Nanobody variants against a HigA antidote protein

The target was the HigA family addiction module antidote protein: MLQHAAHPGEVLKDELEELGITPTELARQIDVPANRMSQIIQGKRSITGDTALRLGHWFKTDPQFWMNLQAQFDLVAAQETAGETIQALPTRPTEQGASTQPR

The starting nanobody, numbered sequentially along its chain, was: QLQLVESGGGLVQPGGSLRLSCAASGFTEKSGYMAWVRQPHGKGLEYIAQILIKVNYPYYSDSVKGRFTISRDNAKNTLYLQMNSLKPEDTAMYYCAKSKRFIPFTKFYKGQGTQVTVSS

Predicted complex (target, then binder):
């Protein structure tokens, strides 16, 4: 259900519109294939560490920004797809200790 | 017309809490950020928290991470800052900010501010 969470490519798309720069021009300037940039903007492709570093350099921002947005998207998308199933799975057992009961 | 009106500042003891509000009007809420910035007396602006509107994702400076929480009420067009575990170094004028951009301090507007003073 990826369409229910805002992909980081949407943030990038909006910024490029404000700057008046096409995705193709940005791809050329950061040396990324134009089809990869298009897929990111469309929400079809994840931002990887390599792409985040290139975007961070170009925007003069911390590349961690892009990785954080991608991680949030991935978690929200996974929660929407499998959240109830995952919540029904077991958790690790409570650790035993000497203070729980006398012998 | 863009208007940002901060409230909720005041005097509080170290370890205390305050909740700031920012009433916003005169713009669309589709893209960019809203943020809290602060200015200690005689110093420059410090970026402390932002929320990207489209993805509803908060970011915090290291100086406030874990102690402050930024949030938005879309229906009321209001930005909040919950400040806990306040320290004397949090004393500053606090401003609400808005930009169509996502990069902090880029083409942004701020209100008149609300004073927060943390002292024993």
């Amino acid at each position: 259900m990826l369409q229910h969470a805002a992909h980081p490519g949407e943030v990038l798309k909006d910024e490029l519109e404000e700057l008046g720069i096409t995705p193709t021009e940005l791809a050329r300037q950061i040396d990324v294939p134009a089809n990869r940039m298009s897929q990111i903007i469309q929400g079809k492709r994840s931002i990887t560490g390599d792409t985040a570093l290139r975007l961070g350099h170009w925007f003069k921002t911390d590349p961690q920004f892009w990785m954080n947005l991608q991680a949030q998207f991935d978690l929200v998308a996974a929660q929407e797809t499998a959240g109830e199933t995952i919540q029904a799975l077991p958790t690790r057992p409570t650790e035993q200790g000497a203070s729980t009961q006398p012998r | 017309q863009l208007q940002l009106v901060e409230s909720g500042g005041g005097l509080v003891q170290p370890g205390g809490s305050l909740r700031l509000s920012c009433a916003a009007s005169g713009f669309t809420e589709k893209s960019g950020y809203m943020a809290w910035v602060r200015q200690p007396h005689g110093k420059g602006l410090e970026y402390i928290a932002q929320i990207l509107i489209k993805v509803n994702y908060p970011y915090y400076s290291d100086s406030v991470k874990g102690r402050f929480t930024i949030s938005r009420d879309n229906a009321k067009n209001t930005l909040y800052l919950q400040m806990n575990s306040l320290k004397p170094e949090d004393t500053a004028m606090y401003y609400c900010a808005k930009s169509k951009r996502f990069i902090p301090f880029t083409k942004f507007y701020k209100g008149q501010g609300t004073q927060v003073t943390v002292s024993s």

All structures and binding outcomes here were computed, not measured.

The first candidate had threonine in place of Val55 and valine in place of Phe102. Val55 had touched target Ala6 and Val11, with a backbone hydrogen bond to Gln72, while Phe102 lay against target Val11, Glu15, Phe59, Phe65 and Trp66. The prediction was a gain of affinity, and this became the incumbent. Thr55 kept the backbone bond and met target Leu69. Val102 gave up the aromatic contacts but made a backbone hydrogen bond to target Glu15, and binder Ile103 and Pro104 reached target Glu15 and Phe65, respectively. Neither edit could be credited alone.

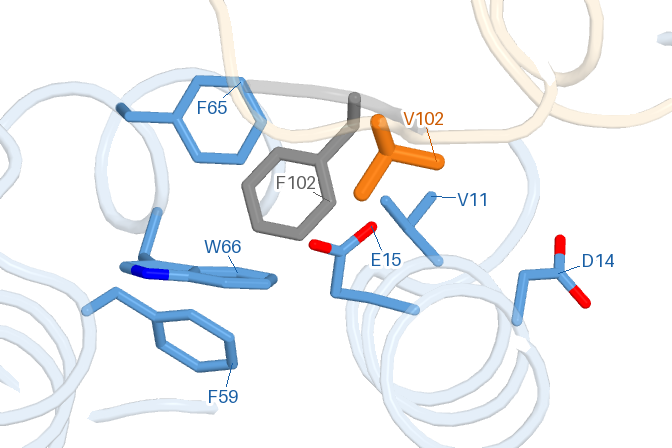
Valine (orange) in place of Phe102 (gray), with target Val11, Asp14, Glu15, Phe59, Phe65 and Trp66 (blue). Only one of the repeated predictions is pictured each time, with dashes for its possible hydrogen bonds; the discussion ignores those that don't recur across predictions.

Next came leucine in place of Tyr57, which rested on target Asn68, Leu69 and Gln72, and asparagine in place of Val102, which touched target Val11 and Glu15. The pair seemed to hurt predicted binding. Leu57 kept the same partners and Asn102 hydrogen-bonded to the backbone of target Val11, but binder Leu52 lost target Leu69. Either edit may have weakened the hydrophobic packing.

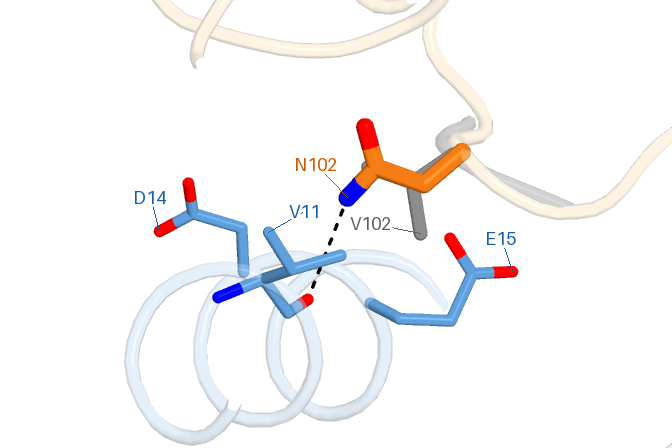
Asparagine in place of Val102, with target Val11, Asp14 and Glu15.

Phenylalanine in place of Val102 restored the starting residue beside target Val11 and Glu15. Once this edit was made, the modelled interaction was undermined. The ring reached target Phe65 and Trp66, while binder Pro104 lost Phe65, a trade that did not clearly explain the result.

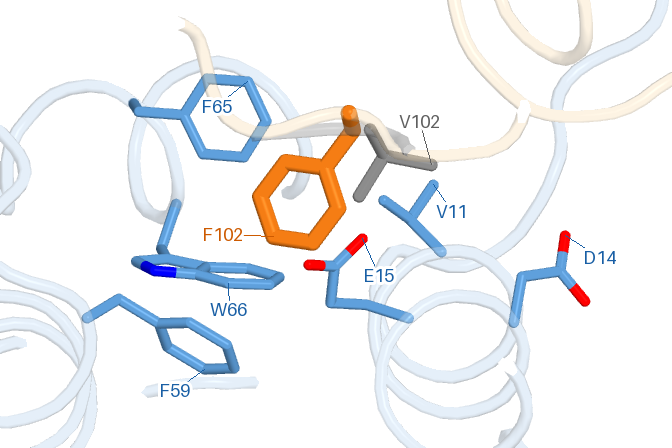
Phenylalanine in place of Val102, with target Val11, Glu15, Phe65 and Trp66.

Lysine in place of Tyr59 removed a residue that leaned on target Phe65 and hydrogen-bonded to its backbone. A loss of affinity was predicted. Lys59 found no lasting partner, and binder Pro104 also left Phe65, suggesting that this aromatic patch preferred nonpolar cover.

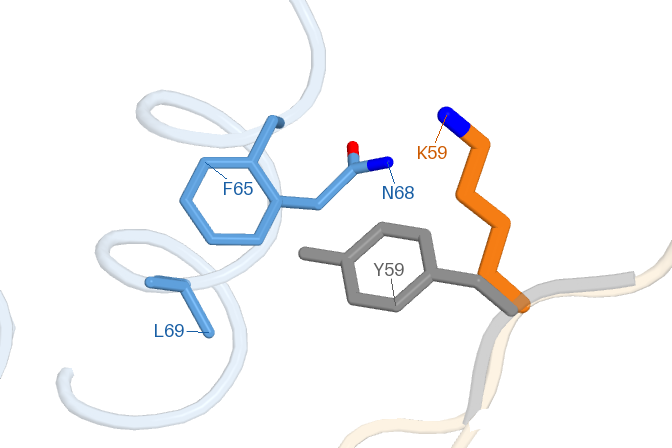
Lysine in place of Tyr59, with target Phe65, Asn68 and Leu69.

Lysine in place of Ser31 lengthened a side chain that had touched only target Asp14. The edit appeared to help predicted binding and joined the incumbent. Lys31 still touched Asp14 and added salt bridges to target Glu17 and Glu18, so its reach and positive charge probably suited this acidic helix.

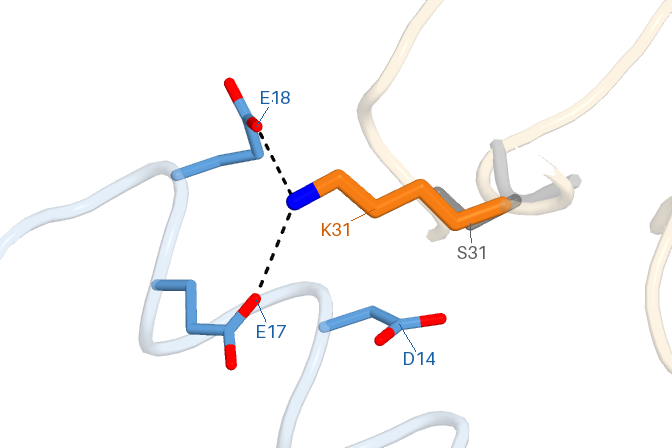
Lysine in place of Ser31, with target Asp14, Glu17 and Glu18.

Another candidate combined tyrosine in place of Asn56, which grazed target Gln3 and Gln72, with arginine in place of Val102, which sat against target Val11 and Glu15. With both edits made, the computed interaction was severely undermined. The binder could not be placed reliably, leaving no contacts to interpret. A large charged group beside Val11 was a plausible cause, but the tyrosine could not be excluded.

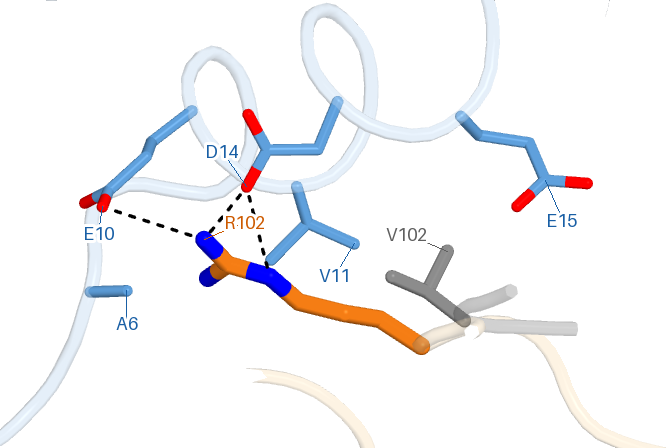
Arginine in place of Val102, with target Glu10, Val11, Asp14 and Glu15.

Glutamine in place of Lys54 neutralized a residue that touched target Ala6 and formed a salt bridge with Asp14. The predicted loss of affinity was large. Gln54 managed only a hydrogen bond to Asp14, and binder Lys31 lost its bridge to target Glu17. A neutral donor was apparently a poor substitute for the charge.

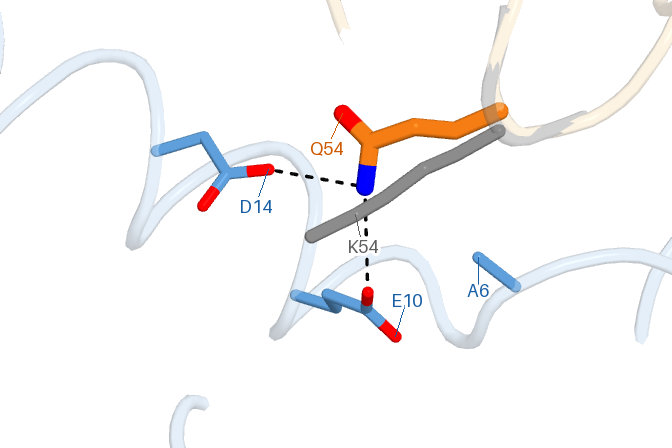
Glutamine in place of Lys54, with target Ala6, Glu10 and Asp14.

Histidine in place of Lys54, the partner of target Asp14, came together with leucine in place of Asn56, at the fringe near target Gln3 and Gln72. The combination seemed to hurt predicted binding badly. No dependable arrangement of the complex emerged. Histidine is shorter and mostly uncharged at neutral pH, so it may have failed to replace the salt bridge, although the leucine could have contributed.

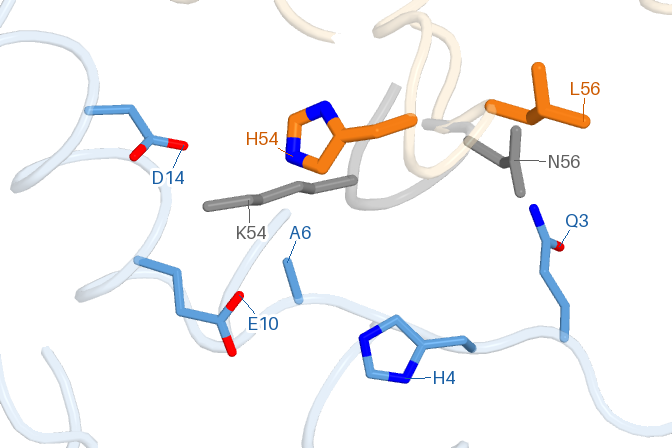
Histidine in place of Lys54 and leucine in place of Asn56, with target Gln3, His4, Ala6, Glu10 and Asp14.

Leucine in place of Thr55 was paired with phenylalanine in place of Arg101. Thr55 had contacted target Leu69 and Gln72; Arg101 had lain along target Glu15, Glu18 and Leu19, forming a salt bridge with Glu15. Once both edits were in, the modelled interaction was much weaker. Leu55 spread over target Ala5, Ala6, Val11 and Leu69 but lost the backbone bond to Gln72, and Phe101 kept its neighbours without the bridge. The added contacts, including a bridge from binder Lys54 to target Glu10, apparently did not compensate, and the blame could not be apportioned.

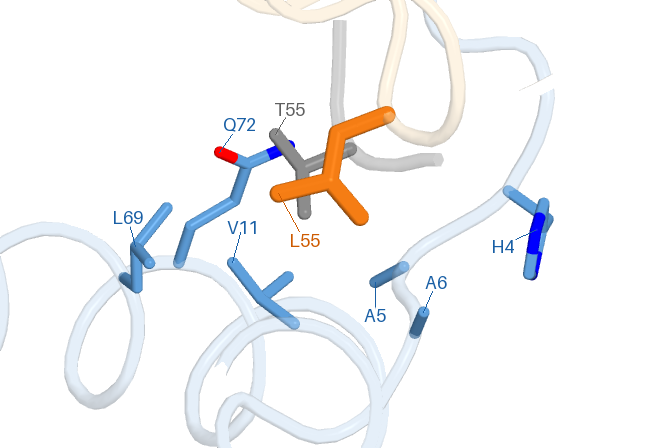
Leucine in place of Thr55, with target Ala5, Ala6, Val11, Leu69 and Gln72.

Serine in place of Arg101 removed the long, charged side chain from target Glu15, Glu18 and Leu19. Essentially no change in affinity was predicted, and the incumbent stayed. Ser101 hydrogen-bonded to Glu15, while binder Val102 gained target Phe65 and binder Lys31 lost its bridge to target Glu17. The arginine's salt bridge therefore looked dispensable.

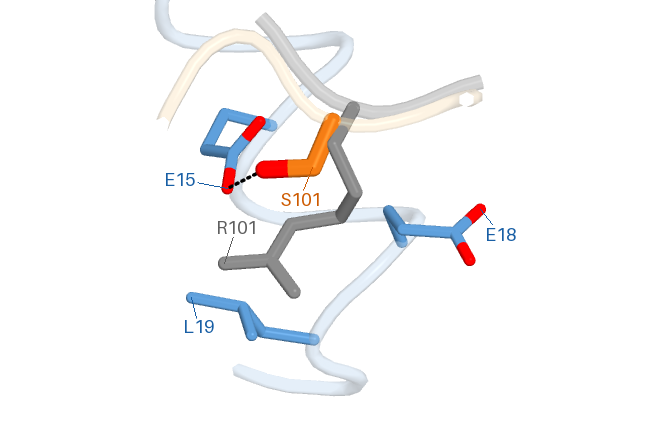
Serine in place of Arg101, with target Glu15, Glu18 and Leu19.

Arginine in place of Lys54 put a different cation beside target Ala6 and Asp14. The edit seemed to do little to predicted binding and was not kept. Arg54 formed salt bridges with both target Glu10 and Asp14, suggesting that retaining the charge mattered more than adding a partner.

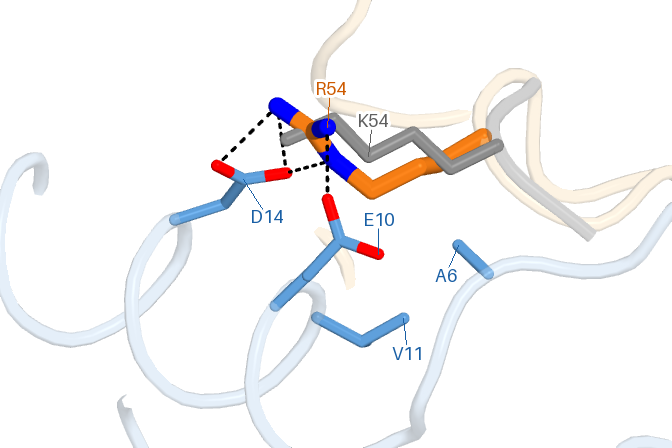
Arginine in place of Lys54, with target Ala6, Glu10, Val11 and Asp14.

Lysine in place of Arg101 made the reverse exchange, against target Glu15, Glu18 and Leu19. With it, the computed interaction was sharply undermined. Lys101 touched both glutamates but lost the salt bridge and Leu19, and binder Lys54 slipped off target Ala6. Since serine had been tolerated without the bridge or Leu19, the contacts did not explain so large a drop.

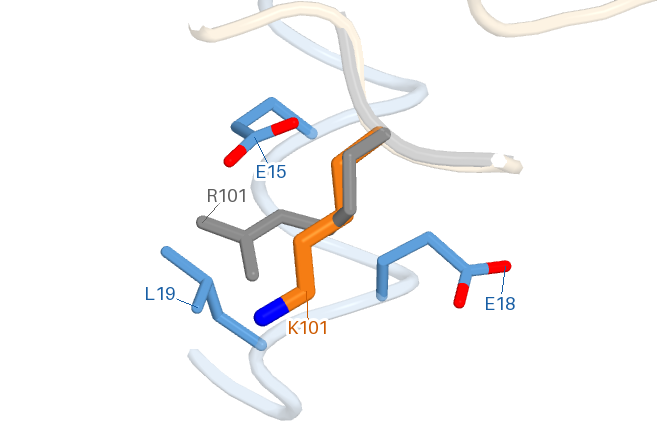
Lysine in place of Arg101, with target Glu15, Glu18 and Leu19.

Phenylalanine in place of Val102, the neighbour of target Val11 and Glu15, came up again, now with Lys31 in the binder. The prediction was a gain of affinity, making this the incumbent. Phe102 kept the backbone bond to Glu15 and settled against target Phe59, Phe65 and Trp66, and binder Tyr59 gained a hydrogen bond to the Phe65 backbone. Fuller aromatic packing may have helped, though the contacts did not show why Lys31 should reverse the earlier outcome.

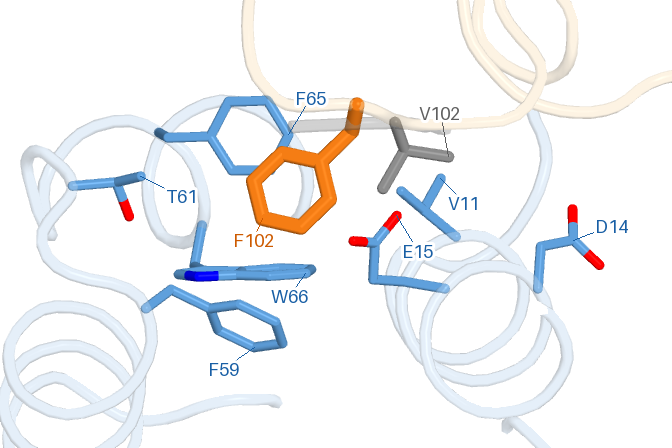
Phenylalanine in place of Val102, with target Val11, Glu15, Phe59, Phe65 and Trp66.

Tryptophan in place of Ile103 enlarged the residue resting on Thr61, in a target loop. The edit appeared to hurt predicted binding greatly. Trp103 still touched only Thr61, and binder Tyr59 lost its hydrogen bond to target Phe65, perhaps because the bulky ring shifted the neighbouring interface.

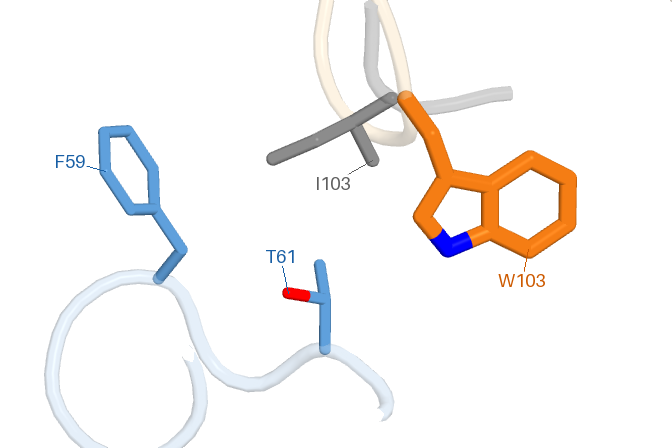
Tryptophan in place of Ile103, with target Phe59 and Thr61.

Tyrosine in place of Lys31 changed the residue that engaged target Asp14, Glu17 and Glu18. Once it was made, the modelled interaction was far weaker. The binder's placement became uncertain. Lost charge was probably only part of the reason, since neutral serine had allowed a defined complex; the ring may also have fitted poorly.

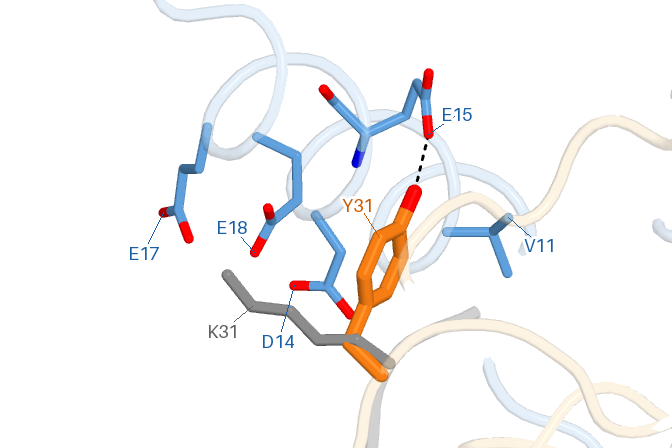
Tyrosine in place of Lys31, with target Asp14, Glu17 and Glu18.

Isoleucine in place of Tyr59 revisited the residue that covered target Phe65 and bonded to its backbone. Predicted affinity was about unchanged, so tyrosine stayed. Ile59 kept the packing without the hydrogen bond. Taken with lysine at this position, that suggested the nonpolar contact was what counted.

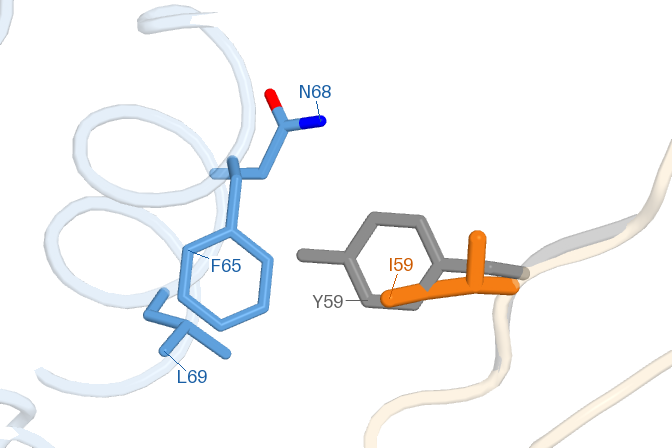
Isoleucine in place of Tyr59, with target Phe65, Asn68 and Leu69.

Aspartate in place of Asn56 introduced a negative charge where the binder brushed target Gln3 and Gln72. The edit seemed to do next to nothing to predicted binding and was not carried forward. Asp56 made the same glancing contacts, probably too peripheral for its charge to matter.

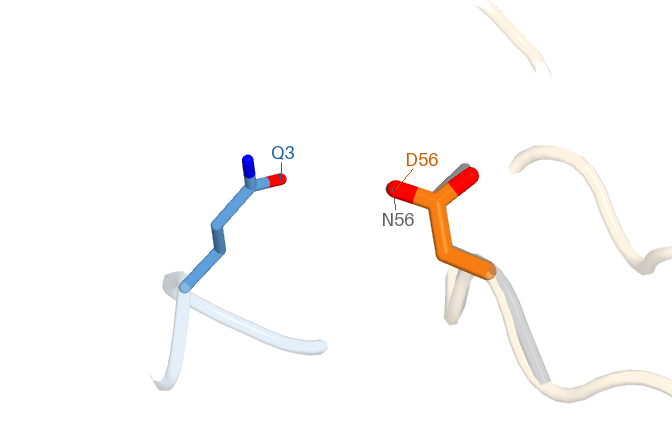
Aspartate in place of Asn56, with target Gln3.

The best design overall had lysine in place of Ser31 and threonine in place of Val55, with Phe102 restored. It was predicted to bind far better than the start, with moderate confidence in the modelled interface. Its sequence was: QLQLVESGGGLVQPGGSLRLSCAASGFTEKKGYMAWVRQPHGKGLEYIAQILIKTNYPYYSDSVKGRFTISRDNAKNTLYLQMNSLKPEDTAMYYCAKSKRFIPFTKFYKGQGTQVTVSS

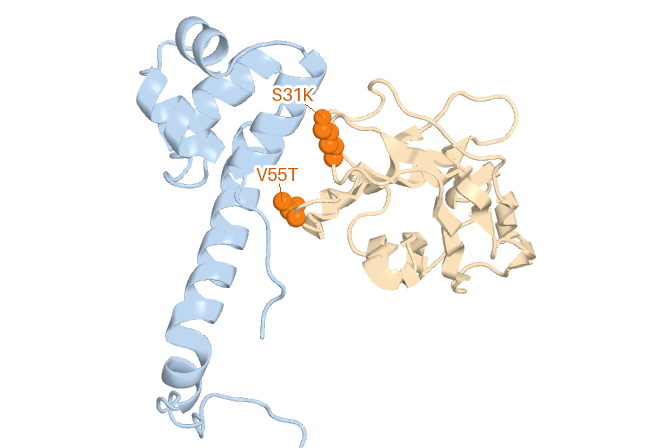
The final complex, with the target pale blue, the binder pale orange and side chains differing from the start as orange spheres.

Taken together, the predictions favored a binder that met the target's acidic helix with positive charge: lysine at binder position 31 for target Glu17 and Glu18, and lysine or arginine at 54 for target Asp14. They also favored nonpolar cover for target Phe59, Phe65, Trp66 and Leu69, supplied by binder Leu52, Tyr57, tyrosine or isoleucine at 59 and, once Lys31 was present, Phe102. Binder Thr55 and Phe102 added backbone hydrogen bonds to target Gln72 and Glu15. Position 101 accepted arginine or serine, and 56 asparagine or aspartate.

The predictions argued against tyrosine at binder position 31, glutamine at 54, lysine at 59 or 101, and tryptophan in place of Ile103. Histidine at 54, leucine at 55 or 57, and asparagine or arginine at 102 were suspect only as halves of paired edits. More contacts did not reliably mean better predicted binding, and the preferred residue at 102 depended on the rest of the binder.